User: I'm looking at a nanobody modelled on a putative oxidoreductase from Microvirga; the sequence may be only one domain of it. Numbers run sequentially along each chain.
Target: MASDPVETARAARERLVVRRRGLLDDIASMEKISIDDALDLKIVQDAIDVVDRSIEEEHAQRSRLYDAVDESGSEARPL
Starting nanobody: QVQLVESGGGLVQSGDSLRLSCTASGRISSIVFVGWYRQAPGKRRELVADILLAGSTYYADSVKGRFTISRDNTKDTVYLQMNSLKPEDTAVYYCNALDAATAEDYWGKGTQVTVSS

A model of the two together, with the target as the first chain:
């Protein structure tokens, strides 16, 4: 499968963001915050941060590959 | 690295129950999200239920009160108990997991559930 790792990570990030909104809505609608919801909110936020770092690292790596490839006159493909 | 294997699908009659299982191979200690999606022919894949690492759950409105998701971390397995099945529940059911440590998204091959009237 020719899946782009950045596109896969963005799709995962989108699902995490939607789920975070749902947790926040549940917390806001509750008389008392659930321990499970509070822990999962933190866990989901940490996962979003990990995904964001992975995307940033991939873009930085691709920039270095462009620099390394261009010395032969070949054009690097855009992401 | 992580492979997800679904089991428990089959052909049943309206009103019957089935329990789907999703077992992970490999390291799953950092799995944030395990969910069940389903896709009927000609339709988009839709989220049916999920369970988060600390135990928070989500259910689609169409299955609330009939389906229950649960997790057994000692067996690296997530279950979907499907009660009061309807022909509209007919679909291929896919297990999905998101690994927070690697930002990797895993999908099973799916298991067919067919509910006859």
């Amino acid at each position: 499968m020719a899946s782009d790792p950045v596109e896969t990570a963005r799709a995962a990030r989108e699902r995490l963001v939607v789920r975070r909104r749902g947790l926040l809505d549940d917390i806001a609608s509750m008389e008392k915050i659930s321990i499970d919801d509070a822990l999962d909110l933190k866990i989901v936020q940490d996962a979003i941060d990990v995904v964001d770092r992975s995307i940033e690292e991939e873009h930085a790596q691709r920039s270095r590959l462009y620099d390394a490839v261009d010395e032969s006159g070949s054009e690097a493909r855009p992401l | 690295q992580v492979q997800l294997v679904e089991s428990g699908g089959g052909l049943v009659q309206s009103g019957d129950s089935l329990r789907l299982s999703c077992t992970a191979s490999g390291r799953i200690s950092s799995i944030v999200f395990v969910g069940w999606y389903r896709q009927a022919p000609g339709k988009r894949r839709e989220l049916v239920a999920d369970i988060l690492l600390a135990g928070s759950t989500y259910y689609a409105d169409s299955v609330k009160g009939r389906f229950t998701i649960s997790r057994d971390n000692t067996k690296d397995t997530v279950y979907l108990q499907m009660n009061s099945l309807k022909p509209e529940d007919t679909a291929v059911y896919y297990c999905n997991a998101l690994d927070a440590a690697t930002a990797e998204d895993y999908w099973g091959k799916g298991t067919q559930v067919t509910v006859s009237s």
How does this design sit?

Expert: It lies across target helices, with two main areas of contact. In CDR2, binder D50 forms a salt bridge with target R19, L52 rests against R19, L23 and D40, and L53 reaches I43. Binder residues 53 to 56 also hydrogen-bond to target D40 through their backbones. In CDR3, binder D105 pairs with target R15, while L98, A100 and A103 touch L16, A47 and V51. Both the structures and the binding effects we discuss are computed; no experiment has tested them.

User: Take the mutant with L52I and A54V. What happens?

Expert: L52 lies against target R19, L23 and D40. A54 is tucked against D36, L39 and D40, with a backbone hydrogen bond to D40. The predicted effect is strongly negative, and the incumbent stays. The model no longer gives a reliable placement for either residue. Both swaps stay greasy, so shape is a likelier culprit than polarity, though the two aren't separated.

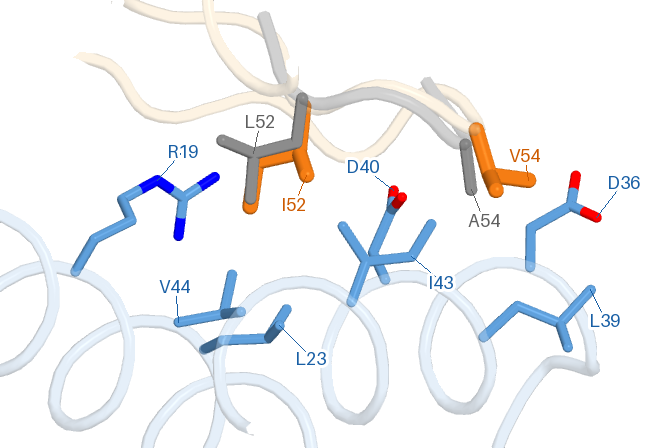
Close-up of L52I and A54V, with old side chains gray, new ones orange and target residues including R19, L39 and D40 blue. Dashes in these pictures mark polar contacts in a single prediction; the text counts only contacts that most of the models share.

User: And L52E with A101W?

Expert: L52 has the same greasy contacts as before, while A101 only grazes target V50. This mutant comes out far behind in the prediction, so the starting design remains the incumbent. Its binding arrangement can't be trusted, so there are no new contacts to read. A plausible problem is glutamate's negative charge near target D40, but the bulky tryptophan may contribute too.

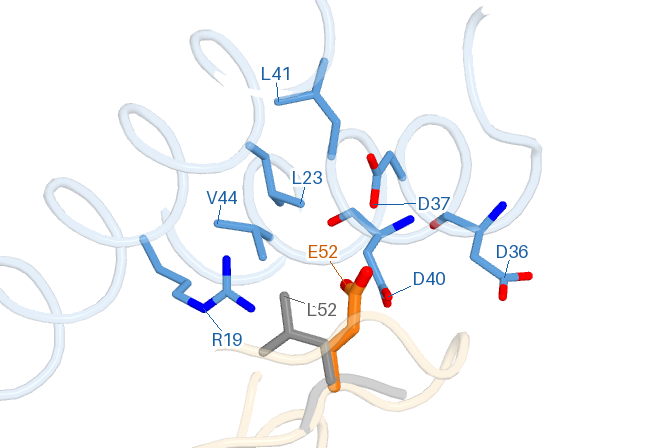
Close-up of L52E laid onto the earlier design's pose, near target R19, L23 and D40.

User: What about L53D, S56R and T102D together?

Expert: L53 touches target I43 and hydrogen-bonds to D40 through its backbone. S56 hydrogen-bonds with D36, D37 and D40, and T102 comes near S54 without much contact. The trio is predicted to impair binding severely, and the incumbent is unchanged. The modelled interface is too uncertain to interpret. Arginine's charge should suit those target acids, yet it doesn't rescue the mutant; D53, placed near D40, may add repulsion.

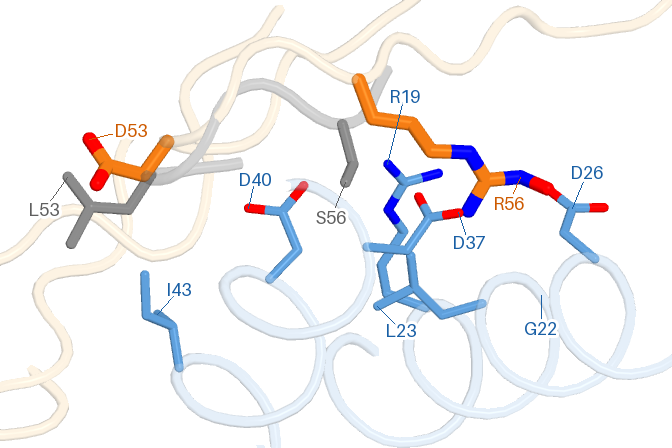
Close-up of L53D and S56R, near target D37, D40 and I43.

User: Next, D50L plus D105V.

Expert: These are the two acids with salt bridges: D50 to target R19, D105 to target R15. In the prediction the mutant falls far behind, and the incumbent holds. Neither new side chain has a dependable position. Leucine and valine carry no charge, so losing both pairings is the likely reason, although the pair can't say which loss matters more.

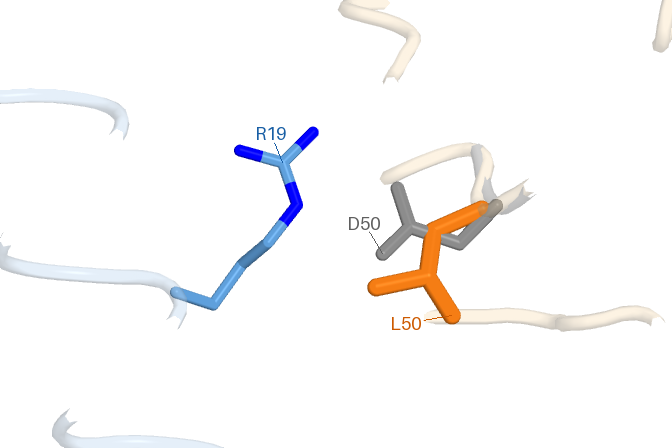
Close-up of D50L laid onto the earlier design's pose, near target R19.

User: How about L53G, Y58W and L98F?

Expert: L53 covers target I43, Y58 lies against R19, and L98 meets L16. The predicted effect is negative, plainly so, and these swaps aren't kept. G53 keeps the backbone bond to D40 but loses I43, and W58 has only faint contact with R19. F98 gains contact with A12 and V51 while keeping L16. The lost CDR2 contacts may outweigh that gain, but the trio doesn't settle it.

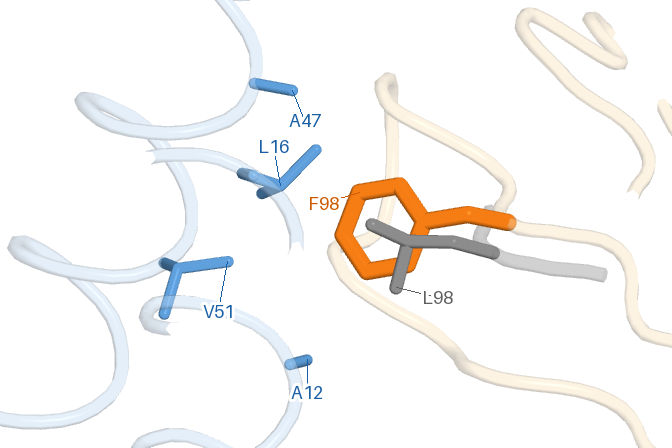
Close-up of L98F, near target A12, L16, A47 and V51.

User: Then D50H, A54V and L98F?

Expert: D50 holds target R19 by charge, A54 nestles by D36, L39 and D40, and L98 touches L16. Binding is predicted to be impaired by a wide margin, leaving the incumbent in place. No trustworthy contacts survive at the three positions. Histidine lacks aspartate's negative charge, which likely weakens the hold on R19, but V54 and F98 are confounded with it.

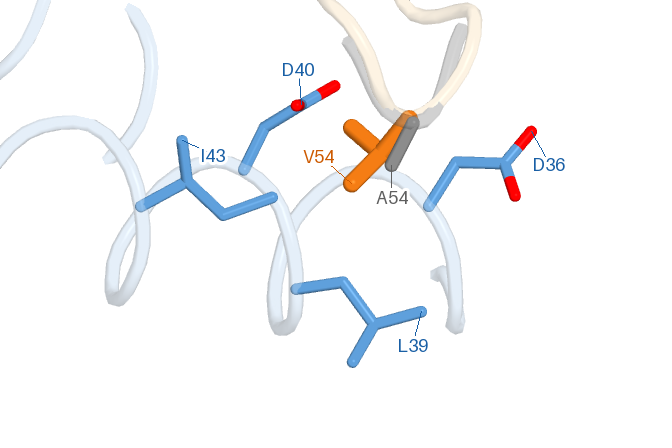
Close-up of A54V laid onto the earlier design's pose, near target D36, L39, D40 and I43.

User: D105E alone?

Expert: D105 forms the salt bridge with target R15. The prediction puts this mutant about level with the incumbent, so the swap isn't carried forward. E105 keeps the salt bridge, and binder F33 now also touches R15. Glutamate has the same charge on a longer side chain, which probably explains why so little changes.

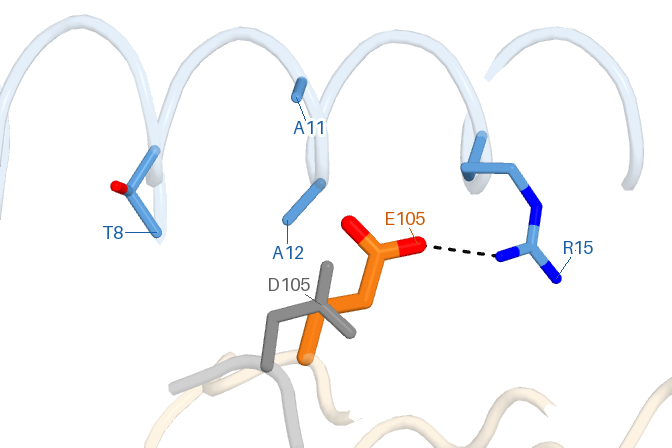
Close-up of D105E, near target T8, A11, A12 and R15.

User: Now L98I, E104Q and D105E in one mutant.

Expert: L98 sits on target L16, E104 has no steady partner, and D105 pairs with R15. This one comes out ahead in the prediction and becomes the incumbent, with all three swaps carried forward. I98 touches R15 as well as L16, and E105 keeps its salt bridge while reaching A12. D105E alone made little difference, so the gain probably needs I98, Q104 or the combination.

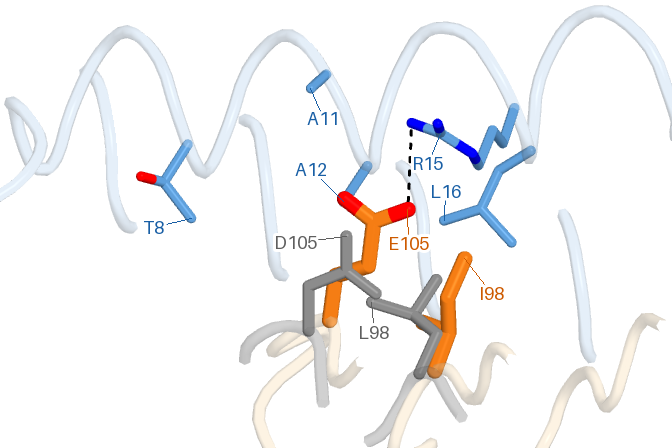
Close-up of L98I and D105E, near target A12, R15 and L16.

User: On that background, A54G, G55A and S56K?

Expert: A54 contacts target L39 and D40, and both A54 and G55 make backbone hydrogen bonds to D40. S56 bonds with D36, D37 and D40. The predicted effect is heavily negative; the incumbent stays. The model loses a clear view of this whole stretch. Lysine's positive charge evidently isn't enough beside those acids, and its greater length may disturb serine's close fit, but three neighboring swaps can't be untangled.

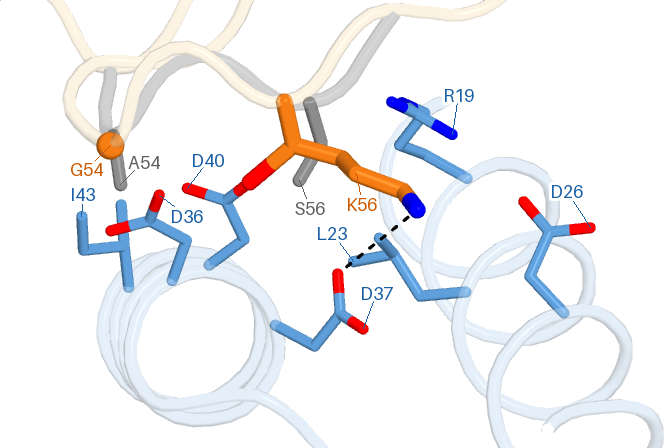
Close-up of A54G and S56K, near target D36, D37 and D40.

User: What does I98D do?

Expert: I98 rests on target R15 and L16. The swap is predicted to impair binding badly, so I98 remains. D98 gains a salt bridge with R15 but gives up L16; elsewhere, V32 loses V44 and the T57 backbone loses its hydrogen bond to R19. R15 already has E105 as a partner, so the extra charge probably doesn't repay the lost greasy contact.

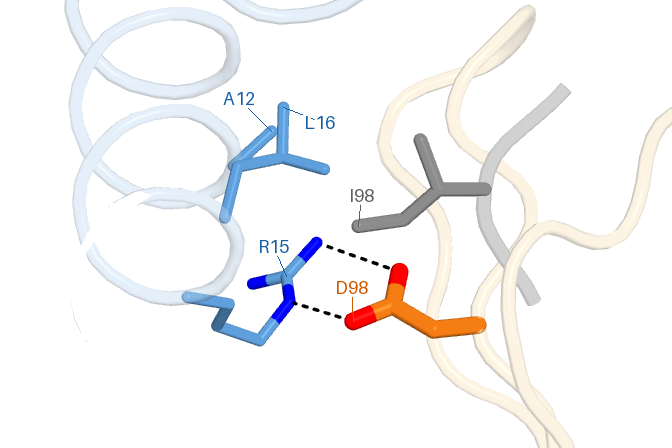
Close-up of I98D, near target A12, R15 and L16.

User: And F33M?

Expert: F33, in CDR1, lies against target R19. As a single swap, it is predicted to improve binding, and M33 joins the incumbent. Methionine touches both R15 and R19. Its flexible, unbranched side chain may follow the two arginines better than a rigid ring does.

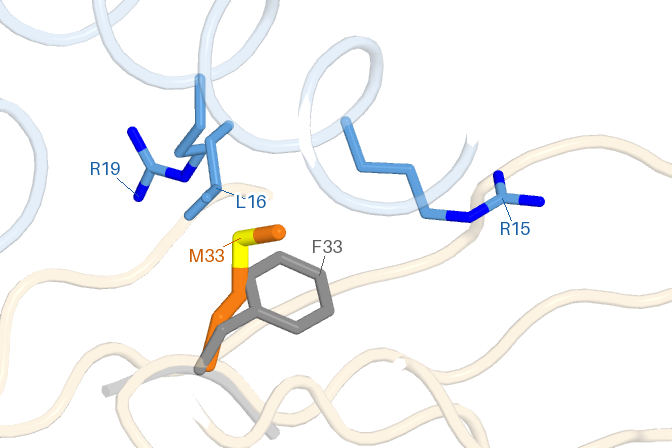
Close-up of F33M, near target R15, L16 and R19.

User: Try G55R, I98L and A103Y.

Expert: G55 bonds to target D40 through its backbone, I98 touches A12, R15 and L16, and A103 meets V51. The mutant lands behind the incumbent in the prediction, and none of its swaps is kept. R55 retains the backbone bond, and Y103 adds A9 and S54, including a hydrogen bond to S54. Yet L98 keeps only L16, and binder W107 loses R15, even as N96 gains a hydrogen bond there. More contacts at 103 don't offset the whole; the cause isn't isolated.

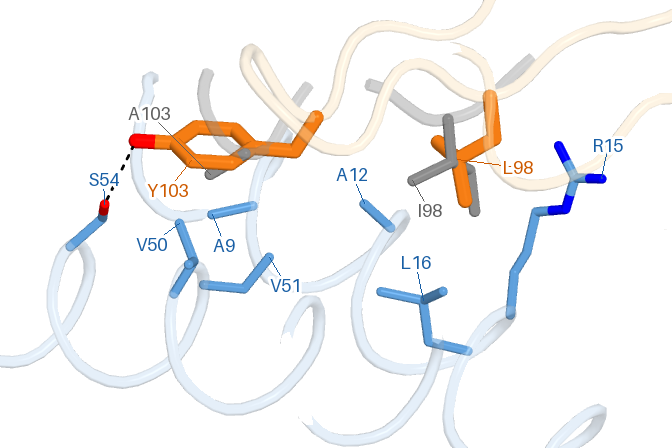
Close-up of I98L and A103Y, near target A9, L16, V51 and S54.

User: I28T?

Expert: I28 is in CDR1 and has no steady contact with the target. The predicted effect is close to neutral, so the incumbent keeps I28. T28 makes no steady contact either, which fits the small response: this swap adds polarity away from the interface.

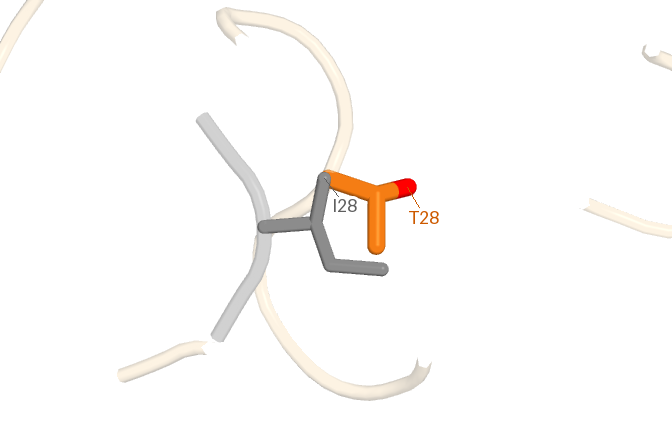
Close-up of I28T, with no target residue near enough to be drawn.

User: S30G?

Expert: S30, also in CDR1, has no steady target contact. There is no clear predicted change, and S30 stays for now. G30 touches nothing on the target, though binder M33 picks up L16. That extra contact doesn't translate into a clear advantage.

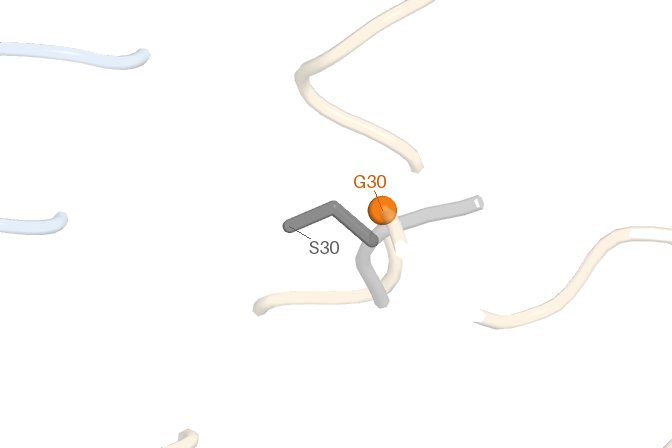
Close-up of S30G, with no target residue near enough to be drawn.

User: L53T, S56P and Y58P together?

Expert: L53 covers target I43 and bonds to D40 through its backbone, S56 bonds with D36, D37 and D40, and Y58 only skims R19. The prediction places this mutant far behind, and the incumbent is retained. None of the three new residues has a reliable placement. Proline's side chain cannot hydrogen-bond as serine's does, a likely cost at 56, but the other swaps may share the blame.

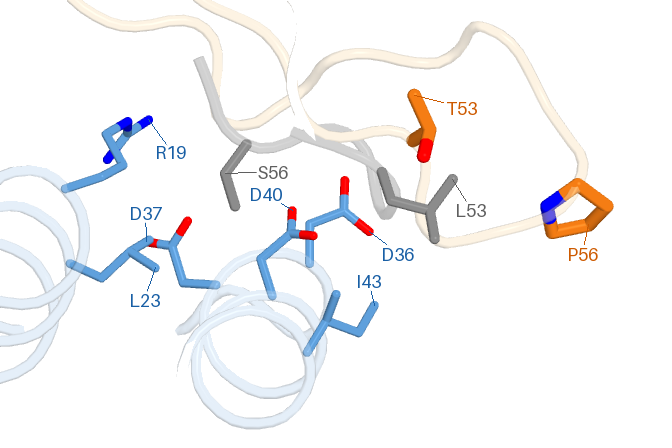
Close-up of L53T and S56P laid onto the earlier design's pose, near target D36, D40 and I43.

User: And S30G with A100V?

Expert: S30 has no steady partner, while A100 touches target A47. Together they come out ahead in the prediction, and both swaps enter the incumbent. V100 still meets A47, and binder Q104 gains a hydrogen bond to the backbone of P5. Since S30G alone was about neutral on this same background, A100V probably brings most of the gain, perhaps through its larger greasy surface.

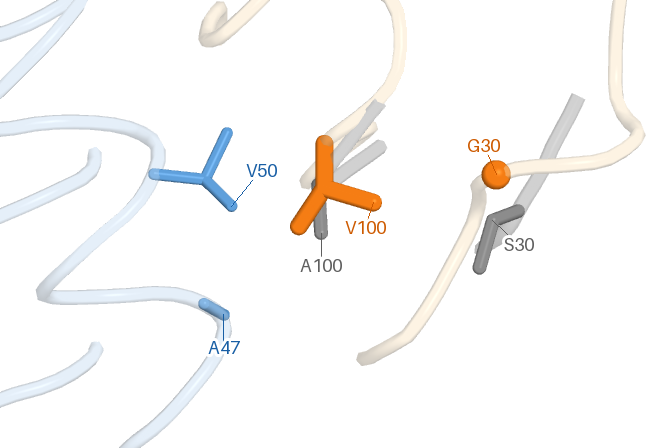
Close-up of S30G and A100V, near target A47 and V50.

User: Where does that leave the design?

Expert: This is the best design overall, predicted to be far better than the start. It carries S30G, F33M, L98I, A100V, E104Q and D105E.
Final nanobody: QVQLVESGGGLVQSGDSLRLSCTASGRISGIVMVGWYRQAPGKRRELVADILLAGSTYYADSVKGRFTISRDNTKDTVYLQMNSLKPEDTAVYYCNAIDVATAQEYWGKGTQVTVSS

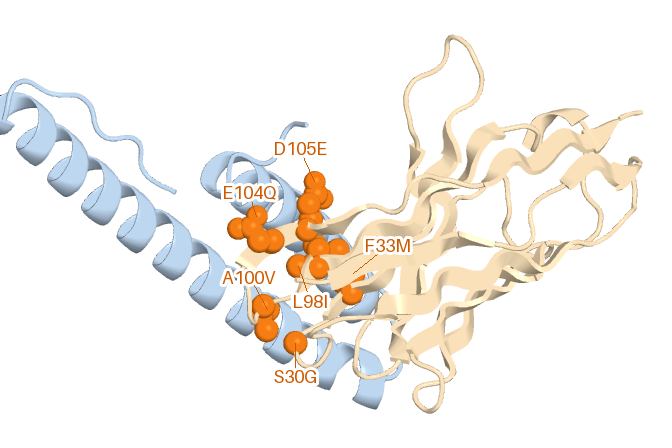
The whole final complex, target pale blue and binder pale orange, with side chains that differ from the start as orange spheres.

User: So what does this target want from a binder?

Expert: The predictions favor an acid at binder 50 facing target R19 and another at 105 facing R15. Aspartate and glutamate do about equally well at 105 when swapped alone. Between those arginines, methionine at 33 is favored over phenylalanine.

In CDR2, they favor keeping leucine at 52 and 53, small residues at 54 and 55, and serine at 56, where it bonds with the target's acidic D36 to D40 stretch. Every alternative tried there lost, but always in company, so no single swap is proven at fault. Positive charge at 56 looks attractive on paper, yet neither mutant carrying it held up.

In CDR3, a greasy residue suits 98. Isoleucine is in the best design, and aspartate is the clearest thing to avoid, since it failed alone. Valine at 100 looks helpful against A47, while alanine at 103 is the safer choice, because tyrosine was tried only in a losing trio. Positions 28 and 30, away from the target, matter little in these predictions.